# Antibody Fv design against a bacterial DUF4160 domain-containing protein

Target sequence: MPTVAIINGIRVEFYFDEDPPPHFHARYAEFIAQIEIERLVIVKGSLPNPQLRMVQEWASSRREQLRAAWEACASGSNPGRIP

Starting heavy chain (HC) and light chain (LC), each numbered sequentially: VH: EVQLVQSGAEVKKPGASVKVSCKASGYTFTRGRMYWVRQAPGQGLEWIGEINPNDGETNFNEKFKSRATLTVDTSTSTAYLELSSLRSEDTAVYYCARRGSRSYWGQGTLVTVSS VL: DIQMTQSPSSLSASVGDRVTITCKASQNVYFFLAWFQQKPGKAPKGLIRSADDLESGVPSRFSGSGSGTDFTLTISSLQPEDFATYYCQQEESLPWTFGQGTKVEIK

Backbone model:
């Protein structure tokens, strides 16, 4: 669904109609992980450790934008890009 | 409590159109997509399309794209499916559905297309 | 389109039996797989989302497992009210396709 960022081949996506707690998906090759925005931990799926660390580092300074993207998708709106 | 209440059964001739309504209550109508699914007698489920009530954005199963129209009326919290150029194989029960922490489905609307 | 193939097409089991239904996707759907129950003359009812997340109000005897292309719905101890047809649906790629259904009959 909406892609908000691509980080060294890792696609950060938000999905519509998903349940709390707020989360995003990180897709890399055959891997996908559901990552909780506030804690930056995997809730479902998996990523290789290097990619997980890259995503966590990228996301750690962008929680506010990630929260906004979650709320946009909860309202059915496209969230836009997160630089 | 969330409810999806659909319009009543319809009998149509081939070539006609049908418009099925789905009135939502018990939640903020603009939060979450409305899905449409049909089931021909004795058959499985087939996804038709979906609409975002907030901005009217739609996605369709390609099979229906040329004949299906999805709309919403946010003032009445009602979603609509219109299917045109009806054929006998369009005879089915049509459902609206909403996904979220719990799935909710309308009771279904039987549309019968016969000459 | 991603094809979803369920096995078996139908089965008969006794109350108390463990019932297992499988669903295979024609390509990787990761964990984006839902299960539904439908009784005759009724709308479908959601059971499981994201392969193994039970929907609110669904009895704990229902469970889901799997990822990628192979998924399983399990009813640990079949009850009389579980007589129904079960459908899987993938939610990875449009159109959101359903399996053909598995009818569970009670002996």
């Amino acid at each position: 669904m909406p892609t908000v960022a691509i980080i060294n081949g890792i696609r950060v996506e938000f999905y519509f109609d998903e349940d709390p707690p707020p989360h995003f998906h990180a897709r890399y090759a055959e891997f996908i992980a559901q990552i909780e925005i506030e804690r930056l931990v995997i809730v479902k799926g998996s990523l290789p450790n290097p990619q997980l660390r890259m995503v966590q580092e990228w996301a750690s300074s962008r929680r506010e934008q990630l929260r906004a993207a979650w709320e946009a998708c909860a309202s059915g709106s496209n969230p836009g890009r997160i630089p | 409590e969330v409810q999806l209440v659909q319009s009543g059964a319809e009998v149509k001739k081939p070539g006609a159109s049908v418009k099925v309504s789905c009135k939502a209550s018990g939640y903020t109508f603009t939060r979450g997509r409305m899905y449409w699914v049909r089931q021909a007698p004795g058959q499985g489920l087939e996804w038709i399309g979906e609409i975002n009530p907030n901005d009217g954005e739609t996605n369709f199963n390609e099979k229906f794209k040329s004949r299906a129209t999805l709309t919403v009326d946010t003032s009445t919290s009602t979603a609509y499916l219109e299917l045109s150029s009806l054929r006998s194989e369009d005879t089915a029960v049509y459902y609206c559905a909403r996904r979220g922490s719990r799935s909710y489905w309308g009771q279904g609307t039987l549309v019968t297309v016969s000459s | 389109d991603i094809q979803m193939t369920q096995s078996p097409s139908s089965l008969s089991a006794s109350v108390g039996d463990r019932v297992t239904i499988t669903c295979k996707a024609s390509q990787n759907v990761y964990f984006f797989l839902a299960w539904f129950q439908q009784k005759p003359g009724k709308a479908p009812k959601g059971l499981i989302r994201s392969a193994d997340d039970l929907e609110s109000g669904v009895p704990s005897r229902f469970s889901g497992s799997g990822s990628g292309t192979d998924f399983t719905l399990t009813i640990s101890s079949l009850q009389p009210e579980d007589f129904a047809t079960y459908y899987c649906q993938q939610e990875e790629s449009l159109p959101w396709t359903f399996g053909q259904g598995t009818k569970v009959e009670i002996k």

All structures and binding effects here are computed, not measured.

## 1. HC position 33

The first mutant changes R to E at position 33 of HC, in CDR-H1. The starting design is the template, and it has no reliable pose, so the arginine's partners are unknown.

This is likely a poorer binder than the template. Its pose is also uncertain, so no contact explains the cost of reversing the charge.

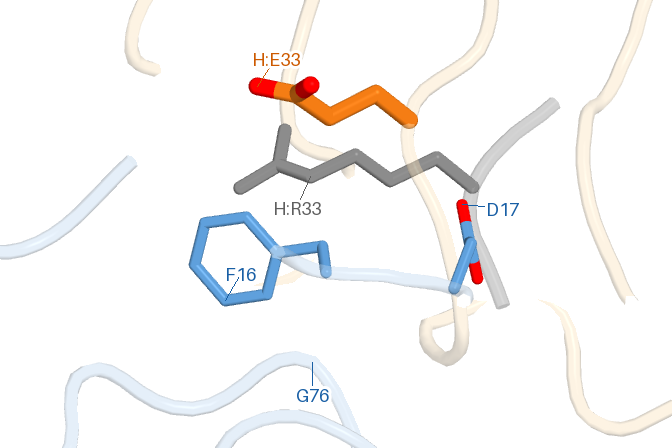
HC R to E at position 33 is shown with target F16, D17 and G76, with the old side chain gray, the new one orange and the target's residues blue. These views use one predicted model apiece and draw its polar contacts as dashes; some don't hold up in repeat predictions, and the text doesn't count them.

## 2. LC positions 30 and 31

CDR-L1 takes two changes, Y to M at position 30 and F to V at position 31. Neither old residue has known contacts.

With this pair, the binder is expected to bind less tightly. Two neighboring rings give way to aliphatic side chains, but the pose stays unresolved and neither change can be singled out.

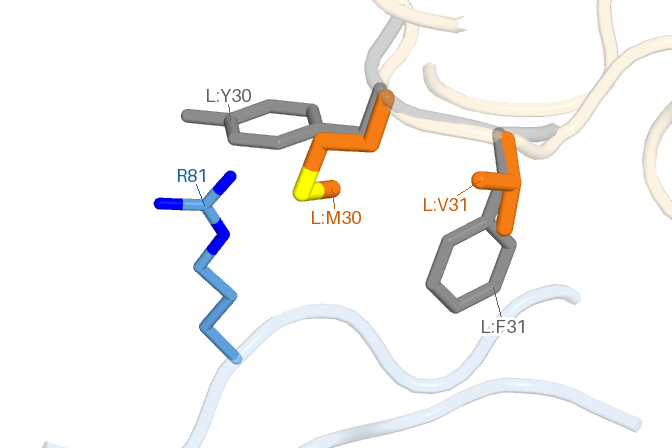
LC Y to M at position 30 and F to V at position 31 are shown with target R81, the old binder superposed on the new pose.

## 3. HC position 57 and LC position 31

HC changes E to R at position 57, in CDR-H2, and LC changes F to L at position 31. The template's contacts are undefined at both.

The prediction is that these changes make the Fv bind the target worse. No dependable pose emerges to separate the charge reversal from the loss of the ring.

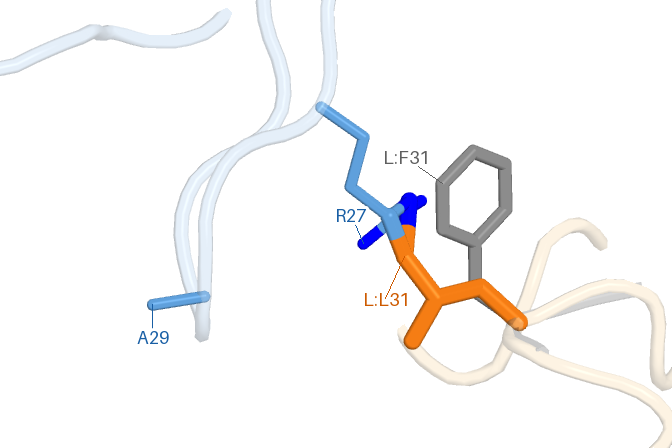
LC F to L at position 31 is shown with target R27 and A29, the old binder superposed on the new pose.

## 4. HC position 33 and LC position 30

This mutant combines R to K at position 33 of HC with Y to V at position 30 of LC, both still without assignable partners.

Under these changes, the modelled interface becomes weaker. Lysine keeps the charge but not the guanidinium group, and valine is much smaller than tyrosine. Either could matter, and the pose is too uncertain to decide.

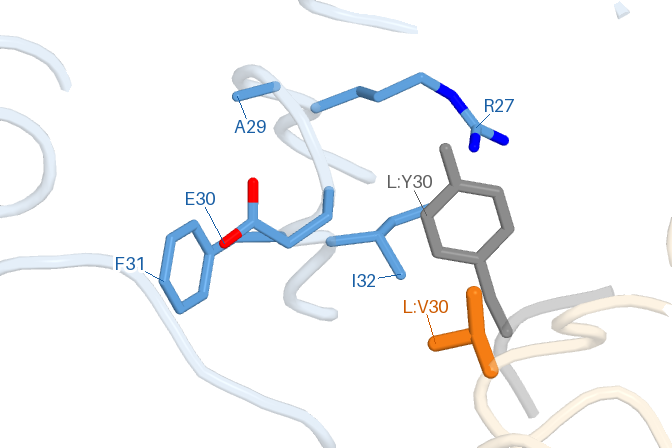
LC Y to V at position 30 is shown with target R27, A29, E30, F31 and I32.

## 5. HC position 99 and LC position 30

HC changes R to Y at position 99, in CDR-H3, and LC changes Y to R at position 30. What the old residues touch is unknown.

The pair is predicted to hurt binding. In effect, a charge and a ring trade places between the loops, but no settled pose shows why this is unfavorable.

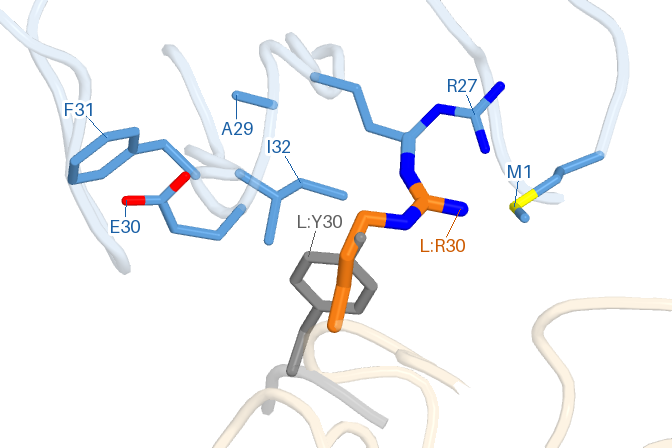
LC Y to R at position 30 is shown with target M1, R27, A29, E30, F31 and I32.

## 6. LC position 31

LC changes F to L at position 31, this time alone. The phenylalanine has no established contacts.

The mutant is likely a poorer binder than the template, and its pose remains uncertain. Since leucine is also hydrophobic, the ring's size or flat shape may be what counts.

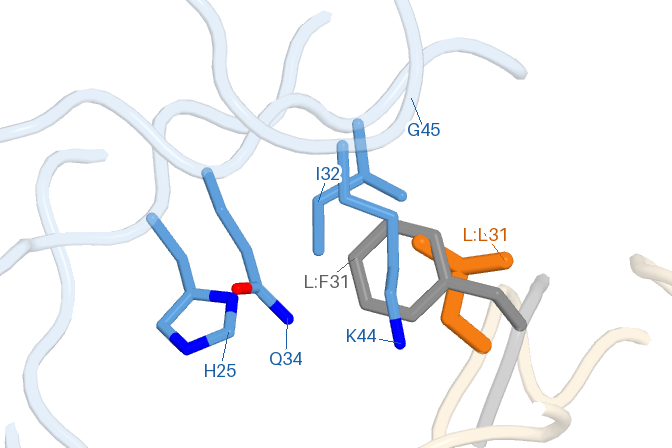
LC F to L at position 31 is shown with target H25, I32, Q34, K44 and G45.

## 7. LC position 50

LC changes S to M at position 50, in CDR-L2. The serine's partners are undefined.

With methionine, the binder is expected to bind more tightly, and this mutant becomes the template. A credible pose now appears: LC M50 rests against target loop residues E18 and K44, and its backbone hydrogen-bonds to K44. The longer, flexible side chain probably reaches the nonpolar stems of these charged residues, helping to seat the Fv.

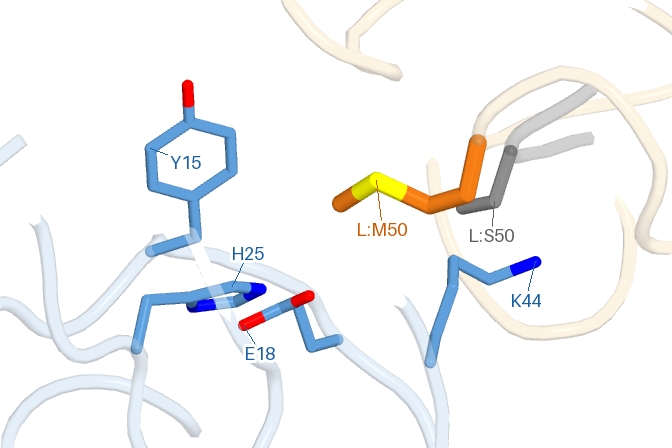
LC S to M at position 50 is shown with target Y15, E18, H25 and K44.

## 8. HC position 101 and LC position 31

HC changes S to Y at position 101, in CDR-H3, and LC changes F to Y at position 31. HC S101 lies against target D19 and hydrogen-bonds to it through its own backbone. LC F31 contacts target H25, I32, K44 and G45.

The changes are predicted to make the Fv bind better, and both carry forward. HC Y101 repeats the serine's contacts. LC Y31 hydrogen-bonds to target H25 and the Q34 backbone, and packs against H25, I32, A33, Q34 and K44. Adding a hydroxyl while keeping the ring plausibly suits these partly polar strands, though this mutant does not isolate that change.

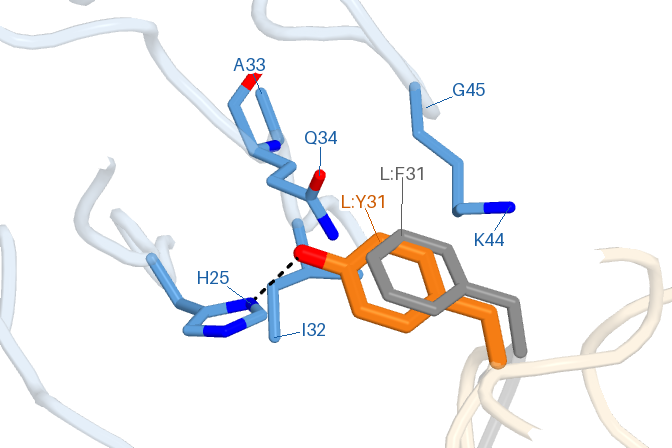
LC F to Y at position 31 is shown with target H25, I32, A33, Q34, K44 and G45.

## 9. HC position 31 and LC position 55

HC changes R to K at position 31, in CDR-H1, where the arginine leans on S75 in a target helix. LC changes E to L at position 55, a CDR-L2 site with no persistent target contact.

Under these changes, the computed interface becomes stronger, and the template takes both. HC K31 still leans on target S75 and LC L55 gains no stable partner, so the contacts leave the gain unexplained.

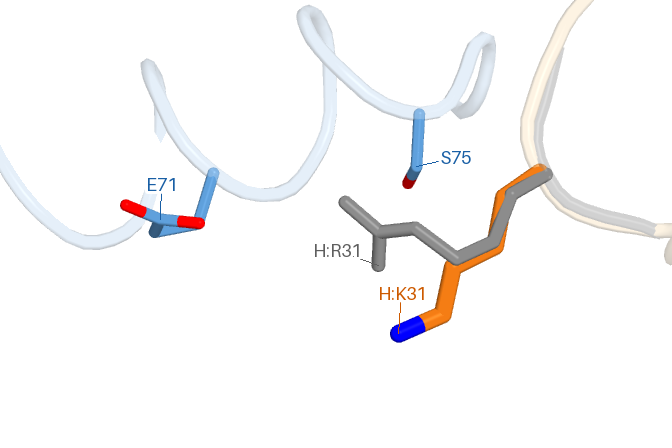
HC R to K at position 31 is shown with target E71 and S75.

## 10. HC position 101 and LC position 91

HC changes Y to S at position 101, and LC changes E to Q at position 91, in CDR-L3. The old residues meet target D19 and Y15 respectively, each through packing and a hydrogen bond from its own backbone.

The pair is predicted to be roughly neutral for binding, so the template stays. HC S101 hydrogen-bonds to target D19, and LC Q91 keeps the backbone bond to Y15 and adds a side-chain bond. Both lose their packing, and LC Y31 loses touch with target G45. The gains and losses may cancel.

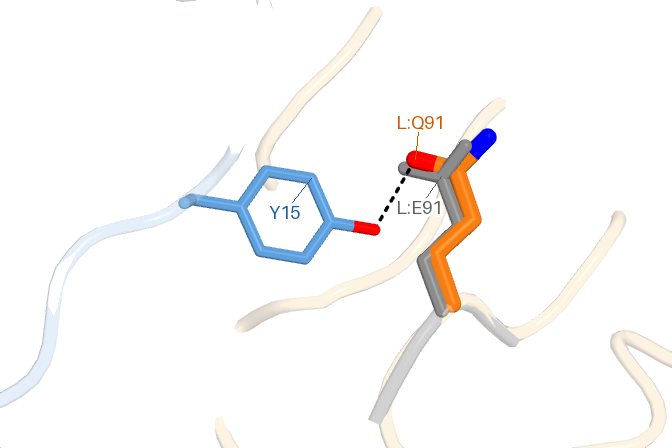
LC E to Q at position 91 is shown with target Y15.

## 11. LC position 32

LC changes F to Q at position 32, in CDR-L1. The phenylalanine nestles against target M1, Y15, H25 and I32.

This is likely a poorer binder than the template. LC Q32 touches and hydrogen-bonds to target Y15 but gives up the other partners. A polar amide apparently cannot replace a ring on this aromatic and hydrophobic patch.

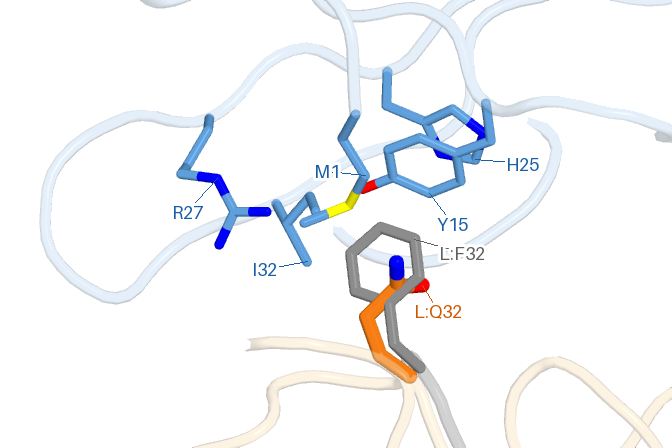
LC F to Q at position 32 is shown with target M1, Y15, H25, R27 and I32.

## 12. HC position 32 and LC position 53

HC changes G to V at position 32, in CDR-H1, and LC changes D to N at position 53, in CDR-L2. HC G32 forms a backbone-to-backbone hydrogen bond with target S75, and LC D53 forms a salt bridge with target K44.

With this pair, the binder is expected to bind far less tightly. HC V32 loses the S75 bond and only grazes target D17, while LC N53 holds K44 by a hydrogen bond alone. HC N52 also loses its bond to target S77, and LC Y30 its packing against R27. Valine may crowd a close backbone approach and asparagine removes a complementary charge, but their shares are unknown.

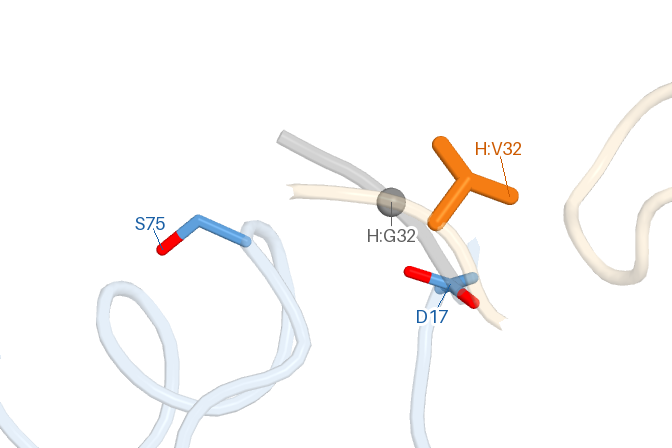
HC G to V at position 32 is shown with target D17 and S75.

## 13. HC position 101 and LC position 49

HC changes Y to S at position 101, where the tyrosine packs and makes a backbone hydrogen bond with target D19. LC changes R to K at position 49, a framework site whose arginine hydrogen-bonds to the target D17 backbone.

The changes are predicted to make the Fv bind better, and both enter the template. HC S101 keeps the backbone bond to D19, and LC K49 has no lasting target contact. HC R33 gains a hydrogen bond from its backbone to target D17. That target loop may now settle better against HC, although neither change can take sole credit.

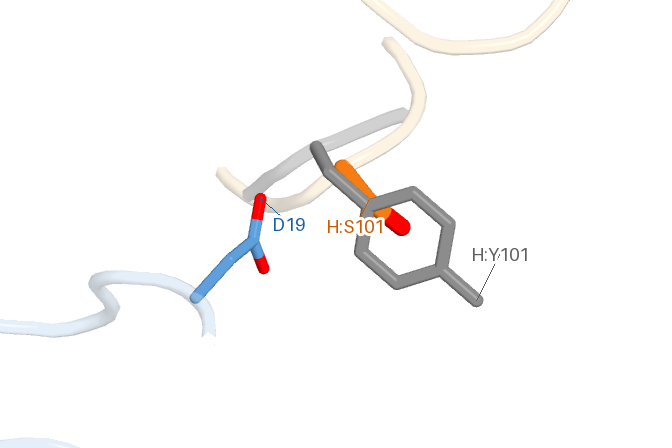
HC Y to S at position 101 is shown with target D19.

## 14. HC position 54 and LC position 30

HC changes N to S at position 54, a CDR-H2 site that only brushes target S77. LC changes Y to R at position 30, where the tyrosine covers target R27, E30, F31 and I32 and hydrogen-bonds to the A29 backbone.

Under these changes, the predicted interface becomes much weaker, and the pose is no longer reliable. The tyrosine's broad contact makes its loss the likelier cause, perhaps worsened by placing arginine near target R27, but the changes are not separated.

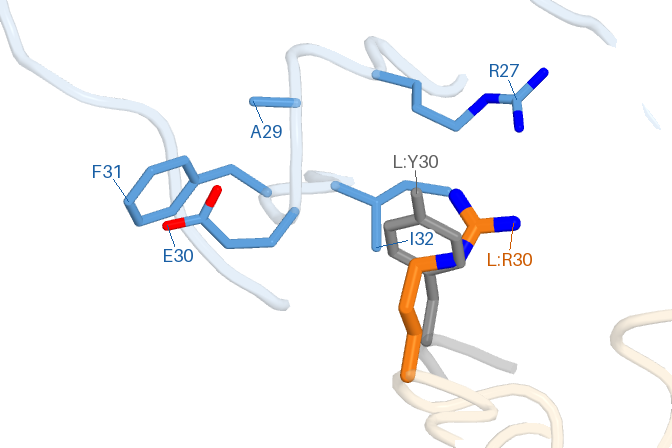
LC Y to R at position 30 is shown with target R27, A29, E30, F31 and I32.

## 15. HC position 52 and LC position 53

HC changes N to L at position 52, in CDR-H2, and LC changes D to T at position 53. HC N52 hydrogen-bonds to target S77 and the G76 backbone, and LC D53 pairs with the charge of target K44.

The pair is predicted to hurt binding severely. HC L52 merely packs against target F16 and G76, and LC T53 reduces the salt bridge to a hydrogen bond. HC R33 loses its backbone bond to target D17 and its packing against G76, and HC S101 loses its bond to D19. Removing polar anchors on both chains probably loosens the whole fit.

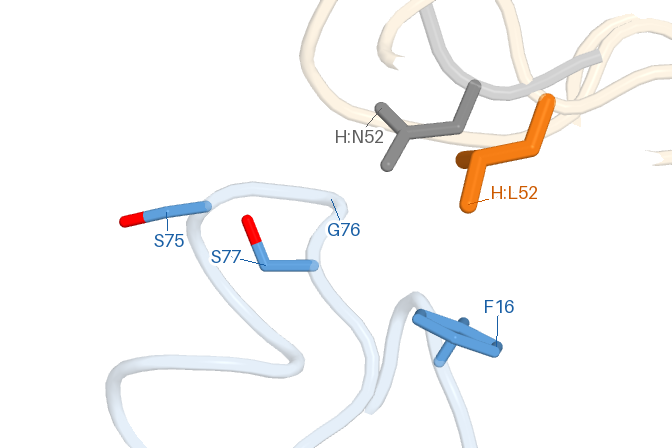
HC N to L at position 52 is shown with target F16, S75, G76 and S77.

## What the target wants

Mutant 13 is the best design overall, with a confident modelled interface and far better predicted binding than the start. It carries HC K31 and LC Y31, K49, M50 and L55, with HC position 101 back to serine.

Final sequences: VH: EVQLVQSGAEVKKPGASVKVSCKASGYTFTKGRMYWVRQAPGQGLEWIGEINPNDGETNFNEKFKSRATLTVDTSTSTAYLELSSLRSEDTAVYYCARRGSRSYWGQGTLVTVSS VL: DIQMTQSPSSLSASVGDRVTITCKASQNVYYFLAWFQQKPGKAPKGLIKMADDLLSGVPSRFSGSGSGTDFTLTISSLQPEDFATYYCQQEESLPWTFGQGTKVEIK

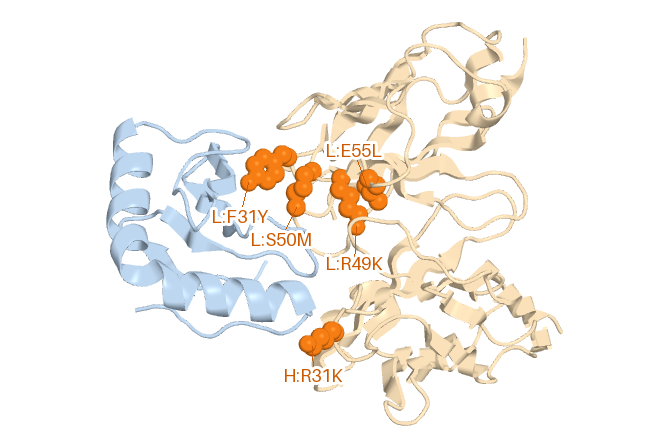
The whole final complex is shown with the target pale blue, the binder pale orange and the side chains that differ from the start as orange spheres.

The predictions favor an aromatic CDR-L1, with LC Y30, Y31 and F32 spread over the target strands around H25, R27 and I32 and reaching Y15. Around target K44, they favor methionine at LC position 50, the only gain traced to a single change, and the salt bridges of LC D52 and D53. LC E92 pairs with target R27, and the LC E91 backbone bonds to Y15.

On HC, the predictions favor a close, polar fit: G32 against the target S75 backbone, R33 at F16, D17 and G76, Y35 at D17, and N52 at G76 and S77. HC position 101 binds target D19 through its backbone and appears not to need a large side chain.

The predictions argue against replacing the CDR-L1 rings with nonaromatic side chains or reversing the charge of HC R33. They also caution against neutralizing LC D53, enlarging HC G32 or making HC N52 hydrophobic, though those changes, like all those at LC Y30, occur only in pairs.